Questions and Answers on Binding an Acidic Site in a Bacterial Nucleotidyltransferase-Domain Protein

What should a small protein offer an aspartate that sits on a strand with two more aspartates close by? That acidic cluster is the most distinctive feature of this site, and a single lysine of the binder can pair with all three. The target is a nucleotidyltransferase domain-containing protein from Prosthecobacter, and the binder is a 70-residue minibinder. Around the acids lie a nonpolar patch, two arginines and a histidine. All structures here are modelled and all effects on binding are computed from them; nothing has been tested in the laboratory.

Target sequence: MVAKQDIEEYCQRIAREFRPERIILFGSHAYGTPDENSDVDLMVVMPRQPGSRQEQDIQIRRRVQADFPVDLLVRDPLEVAQRLRENDTFMQVVTQHGRVMYENRHA
Starting binder sequence: MLEAFNELMDLYRNARNYGEEAFFSRLQEISNEFYRAVAREVKDPEERRIARKMFDEVARRAIELWRSFQ

This is the structural model for those sequences.
């Protein structure tokens, strides 16, 4: 089973390398006791680079390798804010039931 | 889908209070509502996949927790 400390260290490595606005843990690891095969679900909130979301998540995975299965979503802060203003239900679940693992307070 | 997910979390947190028929009937009702809401409300295919995956994981844990009280 993936330890909370391992998830925290992974998030800290992402934060050092990419300096996102936030990293949010969601999914079973955020909500309760995960099982042995649960993916670690992370949303990395950082400005979108020209290109696709897949390219940014691939860049993170290459630069900061995890010892456990990770689902990464990279989302632009302006998109996150707008979707929350519109009551987007997926974004509400992520933010309301997720745990903030990293937040850049000196933006 | 948020309401259905909140209902799943409530079922999980209160699993001790449910008999077998009530628990699985409620879980089925919540599951039906959640999957319909995901299809209706979540546009991005990757987000739909992840939403369904995380619901299924919490539902499985709820069943395991409920069994531990029997």
């Amino acid at each position: 089973m993936v330890a909370k400390q391992d998830i925290e260290e992974y998030c800290q490595r992402i934060a050092r390398e990419f300096r996102p606005e936030r990293i949010i843990l969601f999914g079973s690891h955020a909500y309760g006791t995960p099982d042995e095969n649960s993916d670690v679900d992370l949303m990395v909130v950082m400005p979108r680079q020209p290109g696709s979301r897949q390219e940014q998540d691939i860049q993170i995975r290459r630069r900061v390798q995890a010892d456990f299965p990770v689902d990464l979503l990279v989302r632009d802060p302006l998109e996150v804010a707008q979707r929350l203003r519109e009551n987007d239900t997926f974004m509400q679940v992520v933010t309301q039931h997720g745990r903030v693992m990293y937040e850049n307070r000196h933006a | 889908m948020l309401e259905a997910f909140n209902e799943l979390m409530d079922l999980y947190r209160n699993a001790r209070n449910y008999g077998e028929e009530a628990f699985f009937s409620r879980l089925q009702e919540i599951s039906n509502e959640f999957y319909r809401a995901v299809a209706r409300e979540v546009k991005d295919p990757e987000e739909r996949r992840i939403a369904r995956k995380m619901f299924d994981e919490v539902a499985r844990r709820a069943i395991e927790l409920w069994r531990s009280f029997q």

The aspartates are Asp39, Asp41 and Asp71. Every substitution below is in the binder, and each variant is compared with the baseline, the best design so far.

1. Q: In the binder's helix 3, Arg49 forms a salt bridge with the target's Asp71, Ile50 lies against Phe26 and Leu73, and Lys53 bridges to Asp39, Asp41 and Asp71. Consider Arg49 to Leu, Ile50 to Phe and Lys53 to Met together. Do they raise, lower, or preserve binding to the target?
A: They lower it, by a large predicted margin, and the starting design remains the baseline. The model finds no trustworthy pose, so no new contacts can be read. A likely reason is charge: two positive side chains facing acids have become neutral.

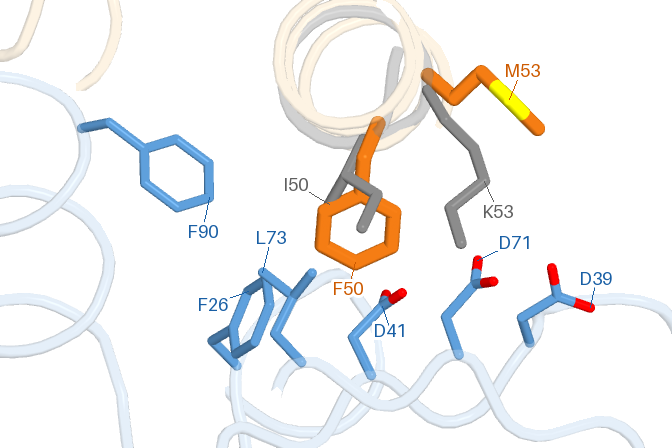
Close-up of Lys53 to Met and Ile50 to Phe laid onto the earlier pose, with old side chains gray, new ones orange and target residues, including Asp39, Asp41, Asp71 and Phe26, blue. Only one of the repeated predictions is pictured each time, with dashes for its possible hydrogen bonds; the text goes by what most predictions agree on, which may be fewer bonds.

2. Q: In helix 1, Leu2 rests on the target's Gln92, Val93 and Gln96, Asn6 hydrogen-bonds to His97, and Tyr12 only grazes Gly32 and Thr33. Arg49 still pairs with Asp71. Tell me what Leu2 to Thr, Asn6 to His, Tyr12 to Gln and Arg49 to Asn do to affinity for the target.
A: They lower it, the model predicts, and the baseline stands. Thr2 hydrogen-bonds to Gln92, and His6 keeps its bond to His97 while also lying against it. Gln12 and Asn49 hold no lasting contact. Neutral Asn49 probably cannot replace arginine's charge pairing with Asp71.

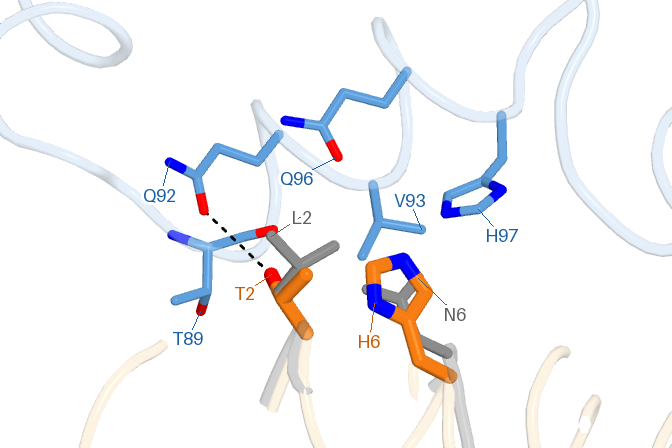
Close-up of Leu2 to Thr and Asn6 to His, near the target's Gln92, Val93, Gln96 and His97.

3. Q: Met9 makes slight contact with the target's Tyr31 and His97, Ala51 sits against Phe90, and Met54 covers Phe26, Gly27 and Tyr31. Arg61 hydrogen-bonds to the backbone of Thr33 and rests on that residue. Relative to the baseline, is the variant with Met9 to Leu, Ala51 to Gly, Met54 to Ile and Arg61 to Glu a tighter or a looser binder?
A: Looser, by prediction, so none of the four is kept. Leu9 gains firmer contact with His97, but Gly51 only brushes Phe90 and Ile54 keeps just Gly27. Glu61 still touches Thr33, yet now sits near Asp35. Repulsion between those two negative charges is a plausible cause.

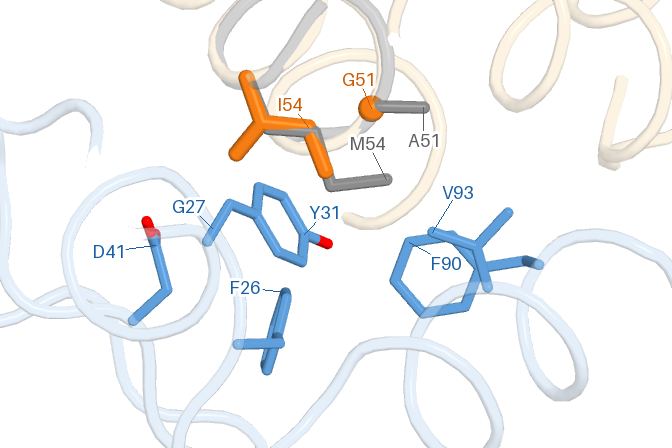
Close-up of Met54 to Ile and Ala51 to Gly, near the target's Phe26, Gly27, Tyr31 and Phe90.

4. Q: Met1, in the loop before helix 1, lies against the target's Thr89, Phe90 and Val93, while Phe5 covers Tyr31, Val93 and His97. Glu41 in helix 2 hydrogen-bonds to Thr89, and Arg49 pairs with Asp71. Does combining Met1 to Ser, Phe5 to Val, Glu41 to Ser and Arg49 to Asn improve binding?
A: No, it makes predicted binding much worse, and the baseline is unchanged. The modelled complex is too uncertain to show what the new residues touch. One inference is that Ser1 and Val5 offer too little nonpolar surface to the target's helix.

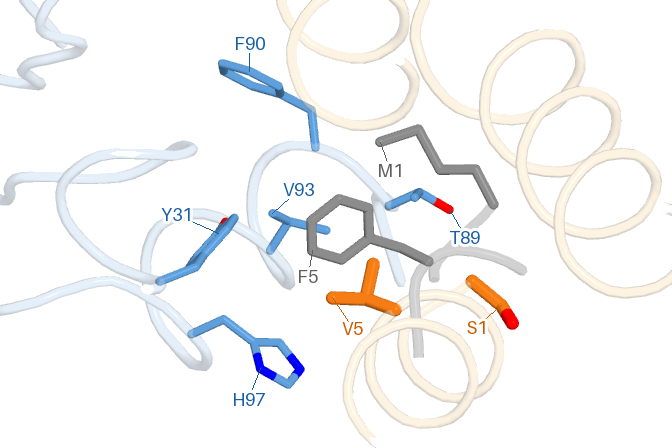
Close-up of Phe5 to Val and Met1 to Ser, near the target's Tyr31, Phe90, Val93 and His97.

5. Q: Leu2 again spans the target's Gln92, Val93 and Gln96, Ala51 touches Phe90, and Arg61 holds Thr33 by contact and a hydrogen bond to its backbone. Is there any binding benefit from Leu2 to Ala, Ala51 to Met and Arg61 to Val?
A: None; the set is a predicted liability and is not carried forward. Met51 reaches both Phe90 and Val93, but Ala2 keeps only Gln92, and Val61 touches Thr33 without the hydrogen bond. Met1 also loses Phe90 and Val93. The small Ala2 probably leaves too much of the target's helix uncovered.

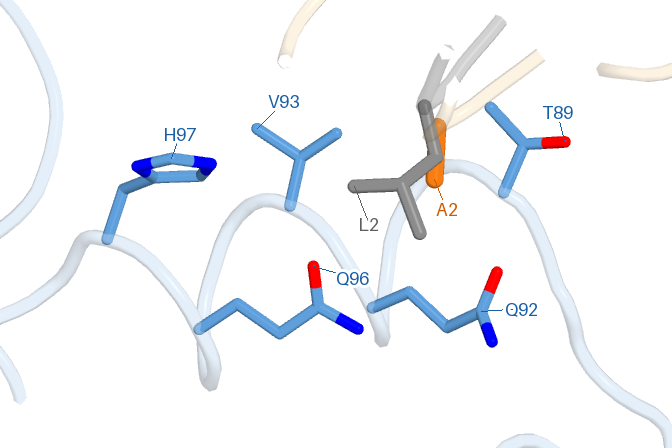
Close-up of Leu2 to Ala, near the target's Gln92, Val93 and Gln96.

6. Q: The same Leu2 is now replaced by Phe, together with Met9 to Ile and Met54 to Ile. Met9 has only slight contact with the target's Tyr31 and His97; Met54 covers Phe26, Gly27 and Tyr31. Predict the outcome for complex formation.
A: Complex formation is predicted to be favoured, and all three substitutions enter the new baseline. Phe2 spans Thr89, Gln92, Val93, Gln96 and His97, and its backbone hydrogen-bonds to Thr89, as does that of Met1. Ile9 rests on His97; Ile54 touches Phe26, Gly27 and Asp41. Glu41 loses its bond to Thr89. The larger aromatic side chain at position 2 may help by covering more surface, though the three changes are not separated.

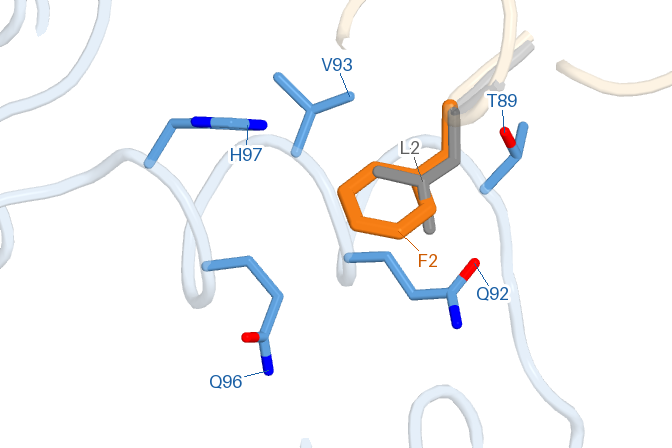
Close-up of Leu2 to Phe, near the target's Thr89, Gln92, Val93, Gln96 and His97.

7. Q: Glu46 rests on the target's Leu73 despite having Asp71, a like charge, nearby. Arg49 pairs with Asp71, and Glu57 hydrogen-bonds to Ser28 and touches Ser38. Consider Glu46 to Gly, Arg49 to Ile and Glu57 to Asp. Do they raise, lower, or preserve binding?
A: They lower it, with a large predicted loss, and the baseline holds. Gly46 and Ile49 keep no lasting contact. Asp57 retains the bond to Ser28 but not the touch on Ser38. Glu41 regains Thr89, while the backbones of Met1 and Phe2 let it go. Losing the charge pair at Asp71 is a reasonable explanation.

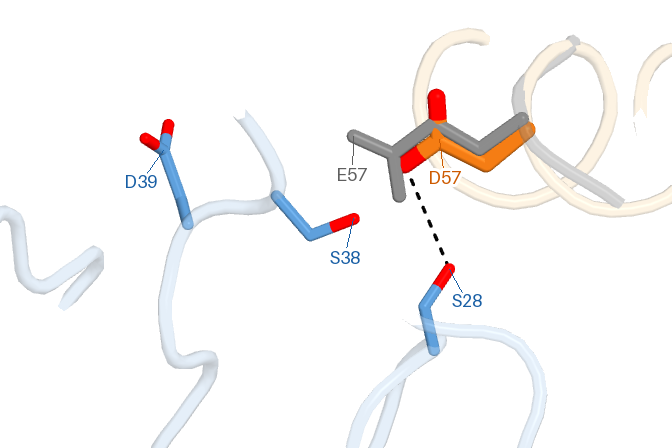
Close-up of Glu57 to Asp, near the target's Ser28, Ser38 and Asp39.

8. Q: Tyr12 now lies against the target's Thr33, and Glu47 bridges to Arg75 and Arg83 while touching Phe90. Lys53 pairs with Asp39, Asp41 and Asp71, and Ile54 contacts Phe26, Gly27 and Asp41. Tell me what Tyr12 to Gly, Glu47 to Val, Lys53 to Ala and Ile54 to Met do to affinity.
A: They lower it sharply, according to the model, and the baseline is retained. No dependable arrangement emerges, so the new contacts are unknown. The variant removes charges that faced both the target's arginines and its acids, which probably costs it heavily.

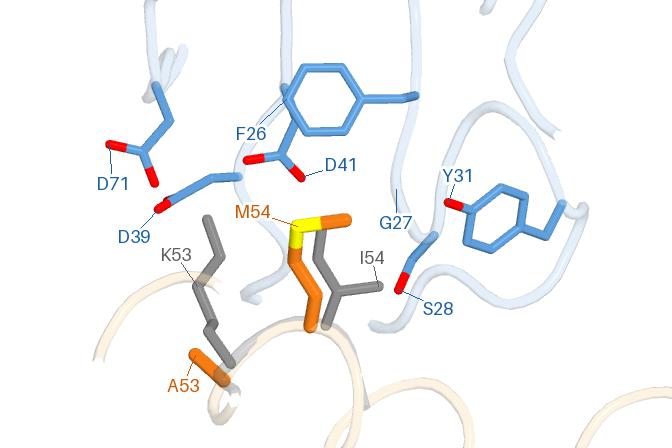
Close-up of Ile54 to Met and Lys53 to Ala laid onto the earlier pose, near the target's Phe26, Asp39, Asp41 and Asp71.

9. Q: Met1 and Phe2 both hydrogen-bond to the target's Thr89 through their backbones. Met1 also covers Thr89, Phe90 and Val93, Phe2 spans Thr89 to His97, and Glu46 rests on Leu73. Is the variant with Met1 to Lys, Phe2 to Ala and Glu46 to Ala tighter or looser than the baseline?
A: Looser, and by a wide predicted margin; the baseline stays. Lys1, Ala2 and Ala46 make only faint contact with their old neighbours, and Ala2 no longer meets His97. Glu41 regains its bond to Thr89 and Ile54 touches Tyr31. The likely cost is nonpolar cover lost at the start of the binder.

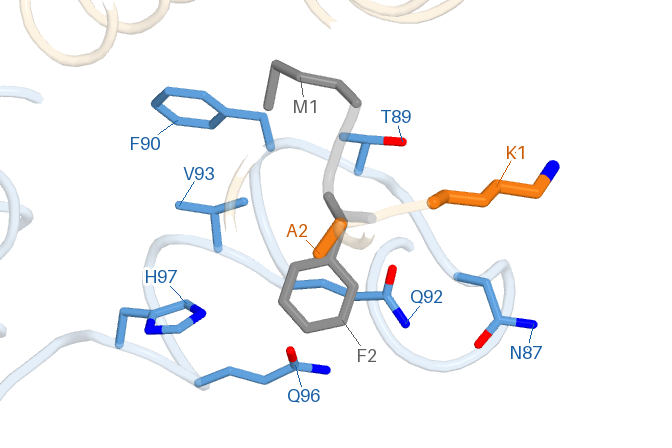
Close-up of Phe2 to Ala and Met1 to Lys, near the target's Thr89, Phe90, Val93 and His97.

10. Q: Phe5 covers the target's Tyr31, Val93 and His97. Glu47 bridges to Arg75 and Arg83 and touches Phe90, and Glu57 bonds to Ser28 and meets Ser38. Does the set Phe5 to Ala, Glu47 to Trp and Glu57 to His improve binding?
A: No, predicted binding becomes much worse, and nothing is carried forward. The model cannot place this variant reliably. Trp47 has no negative charge to offer the two arginines, a plausible part of the loss.

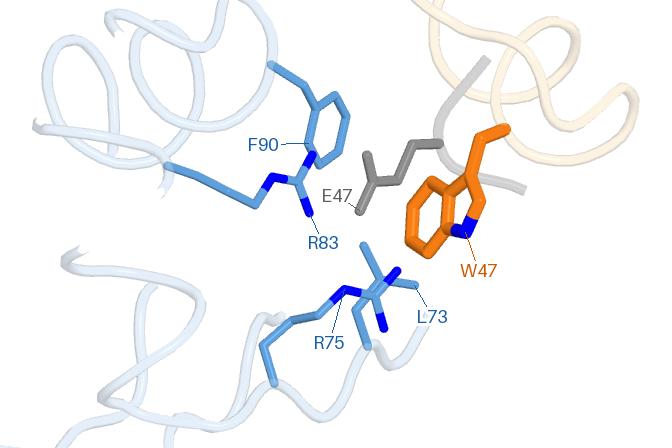
Close-up of Glu47 to Trp laid onto the earlier pose, near the target's Arg75, Arg83 and Phe90.

11. Q: Asn6 hydrogen-bonds to the target's His97, and Ile9 rests on that same residue. Ile50 touches Phe26, Asp71 and Leu73, and Ala51 sits against Phe90. Is there any binding benefit from Asn6 to Ser, Ile9 to Leu, Ile50 to Val and Ala51 to Gly?
A: Yes, a predicted benefit, and all four join the new baseline. Ser6 keeps the bond to His97, Leu9 adds Tyr31, and Val50 gives up Asp71 and Leu73 but gains Phe90. Gly51 only skims Phe90. Glu41 regains its bond to Thr89 and rests on it, while Phe5 loses His97 and Ile54 loses Asp41. With contacts both won and lost, no single cause stands out.

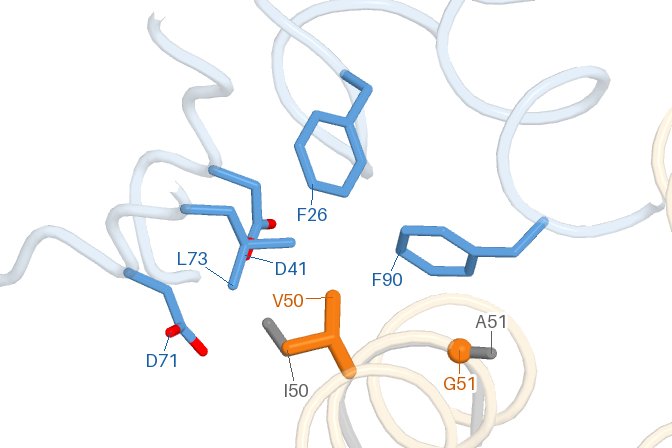
Close-up of Ile50 to Val and Ala51 to Gly, near the target's Phe26, Asp71, Leu73 and Phe90.

12. Q: Phe2 spans the target's Thr89, Gln92, Val93, Gln96 and His97. Leu9 lies on Tyr31 and His97, and Glu46 on Leu73. Predict the outcome of Phe2 to Leu, Leu9 to Ser and Glu46 to Ala for complex formation.
A: Complex formation is predicted to be strongly disfavoured, and the baseline survives. Leu2 keeps only Gln92 and Val93, Ser9 nothing lasting, and Ala46 a trace of Leu73. The Met1 backbone bond to Thr89 and the Ser6 bond to His97 also vanish. Reduced nonpolar contact is the likely common thread.

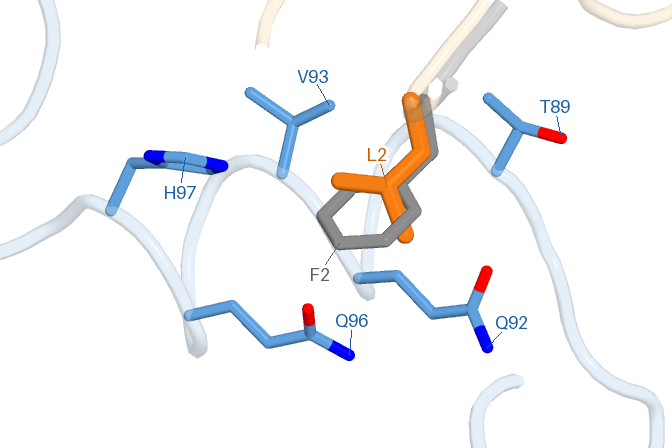
Close-up of Phe2 to Leu, near the target's Thr89, Gln92, Val93, Gln96 and His97.

13. Q: With Phe2 and Leu9 placed as before, Phe5 rests on the target's Tyr31 and Val93, and Arg49 pairs with Asp71. Consider Phe2 to Ile, Phe5 to Trp, Leu9 to Arg and Arg49 to Thr. Do they raise, lower, or preserve binding?
A: They lower it, again by a large predicted amount, so the baseline continues. Ile2 keeps Thr89 and Gln92, Trp5 keeps Tyr31 alone, and Arg9 hydrogen-bonds to His97. Thr49 has no lasting contact. Met1 and Ser6 lose their hydrogen bonds. The neutral Thr49 leaves Asp71 without its arginine partner, a probable contributor.

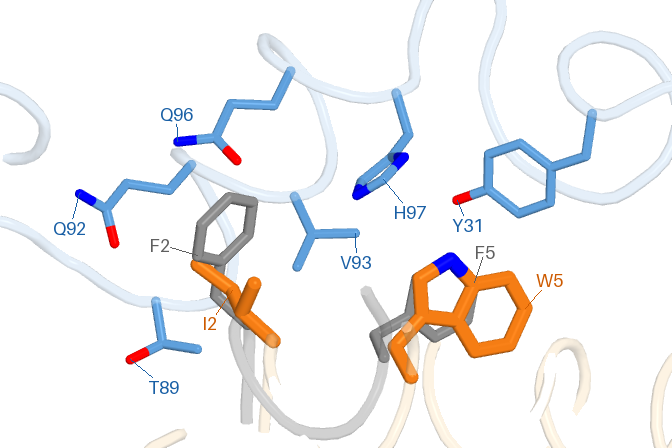
Close-up of Phe2 to Ile and Phe5 to Trp, near the target's Tyr31, Thr89, Gln92 and Val93.

14. Q: Ser6 hydrogen-bonds to the target's His97, Glu41 both bonds to and rests on Thr89, Phe2 spans Thr89 to His97, and Arg49 pairs with Asp71. Tell me what Phe2 to Ile, Ser6 to Gly, Glu41 to Gln and Arg49 to Ser do to affinity.
A: They lower it greatly, by prediction, and the baseline is kept. Gln41 preserves both contacts with Thr89, but Ile2 loses Thr89 and His97, Gly6 barely meets His97, and Ser49 holds nothing. Phe5 regains His97, without rescuing the prediction. Glycine has no side chain with which to replace serine's hydrogen bond, one likely cost.

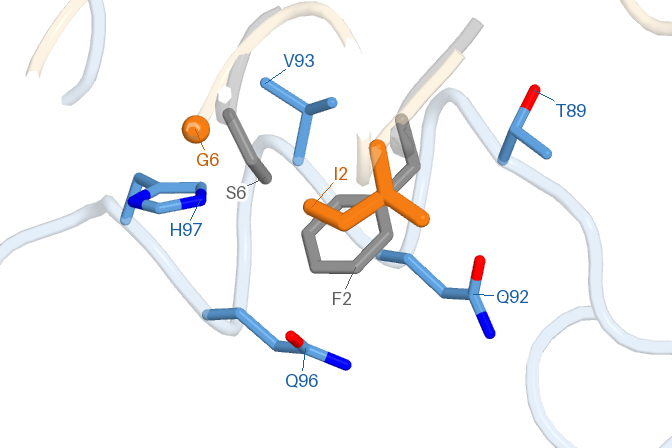
Close-up of Phe2 to Ile and Ser6 to Gly, near the target's Thr89, Gln92, Val93 and His97.

15. Q: Phe5 covers the target's Tyr31 and Val93, Leu9 covers Tyr31 and His97, Glu46 touches Leu73, and Arg61 bonds to the backbone of Thr33. Is the variant with Phe5 to Met, Leu9 to Lys, Glu46 to Gln and Arg61 to Lys tighter or looser than the baseline?
A: Much looser, the model predicts, and the baseline does not move. Met5 makes only weak contact, Lys9 bonds to His97 but leaves Tyr31, and Gln46 still touches Leu73. Lys61 meets Thr33 and Asp35 without the hydrogen bond. Placing a charge at position 9, where leucine met Tyr31, may be part of the problem.

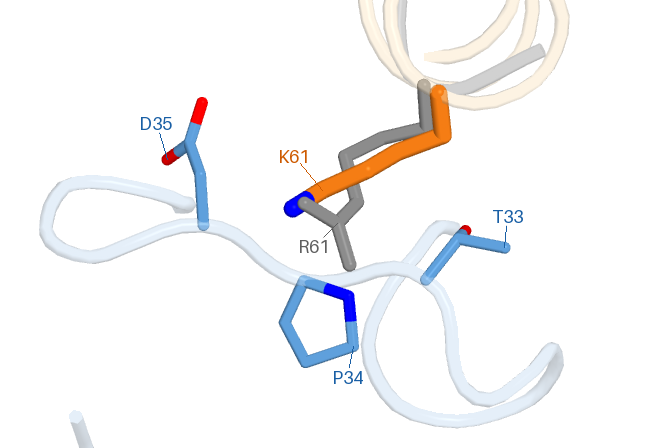
Close-up of Arg61 to Lys, near the target's Thr33, Pro34 and Asp35.

16. Q: Phe2, Ser6 and Leu9 hold the target's helix as before, and Val50 lies against Phe26 and Phe90. Does the set Phe2 to Leu, Ser6 to Asn, Leu9 to Met and Val50 to Met improve binding?
A: No, it is predicted to be far worse, and the baseline remains. Asn6 keeps its bond to His97, and Met50 touches Phe26, Asp41, Asp71 and Leu73 but not Phe90. Met9 contacts its neighbours only lightly. Leu2 loses Thr89 and His97, perhaps because it is smaller than phenylalanine.

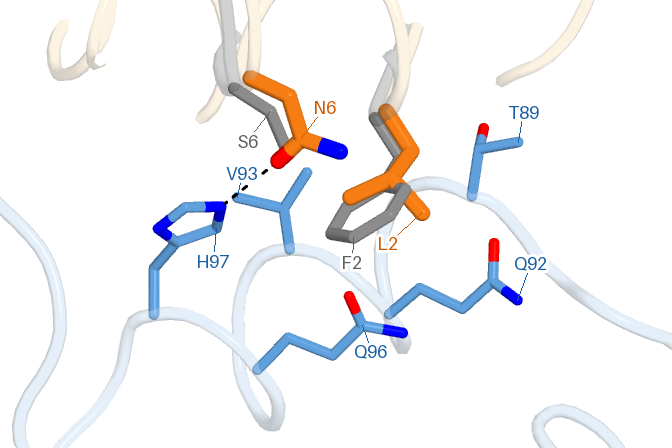
Close-up of Phe2 to Leu and Ser6 to Asn, near the target's Thr89, Gln92, Val93 and His97.

17. Q: Asp44, in a loop, pairs with the target's Arg75, and Lys53 with Asp39, Asp41 and Asp71. Glu57 bonds to Ser28, though near Asp41, and Arg61 bonds to the backbone of Thr33. Is there any binding benefit from Asp44 to His, Lys53 to Leu, Glu57 to Tyr and Arg61 to Met?
A: None; it is a large predicted liability. The model gives no reliable pose, so new contacts cannot be described. Leu53 cannot pair with the three aspartates, which likely matters, but the four changes are not separated.

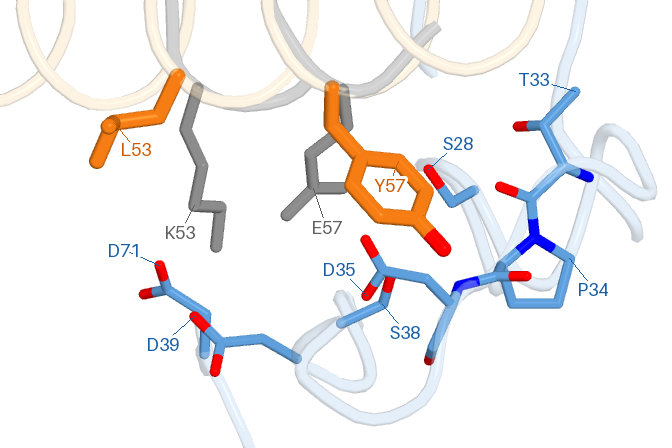
Close-up of Lys53 to Leu and Glu57 to Tyr laid onto the earlier pose, near the target's Ser28, Ser38, Asp39 and Asp71.

The last baseline is therefore the overall best, predicted to bind far more tightly than the starting design. It carries Leu2 to Phe, Asn6 to Ser, Met9 to Leu, Ile50 to Val, Ala51 to Gly and Met54 to Ile.

Final binder sequence: MFEAFSELLDLYRNARNYGEEAFFSRLQEISNEFYRAVAREVKDPEERRVGRKIFDEVARRAIELWRSFQ

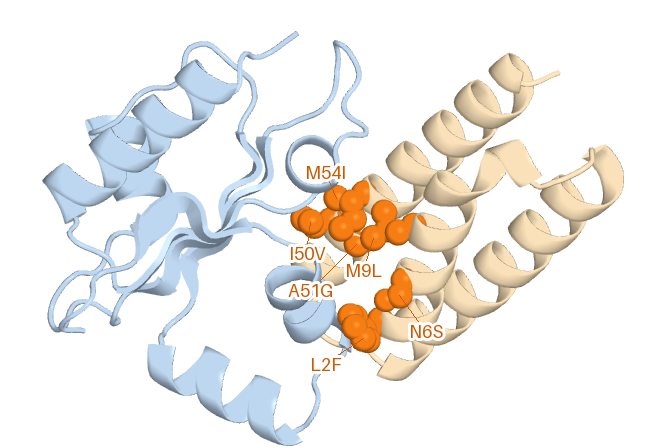
The whole final complex, with the target pale blue, the binder pale orange and the side chains that differ from the start shown as orange spheres.

What does this target want from a binder? Against its acids, the predictions favor positive charge: Lys53 for Asp39, Asp41 and Asp71, and Arg49 for Asp71. Every neutral replacement at either position belongs to a losing variant. Arg61 also looks worth keeping, since Glu, Val, Lys and Met there all accompany losses. Against Arg75 and Arg83, the predictions favor acids at Glu47 and Asp44.

Along the target's helix from Thr89 to His97, they favor a broad nonpolar face: Met1, Phe2, Phe5 and Leu9. Phe2 is the most repeated lesson, because each later variant with Ala, Leu or Ile there falls well behind. Position 6 suits a small side chain that can hydrogen-bond to His97, such as Ser. Val50 and Ile54 serve the patch around Phe26, and Gly51 is tolerated.

What is best avoided is neutralizing the charged positions, shrinking Phe2, or putting a polar or charged residue at position 9. Some doubt remains throughout, because substitutions always came in groups. Met9 to Leu, Ala51 to Gly and Met54 to Ile first appear in a losing variant beside Arg61 to Glu, yet all three are in the final design. That points toward Glu61 as the trouble there, without proving it.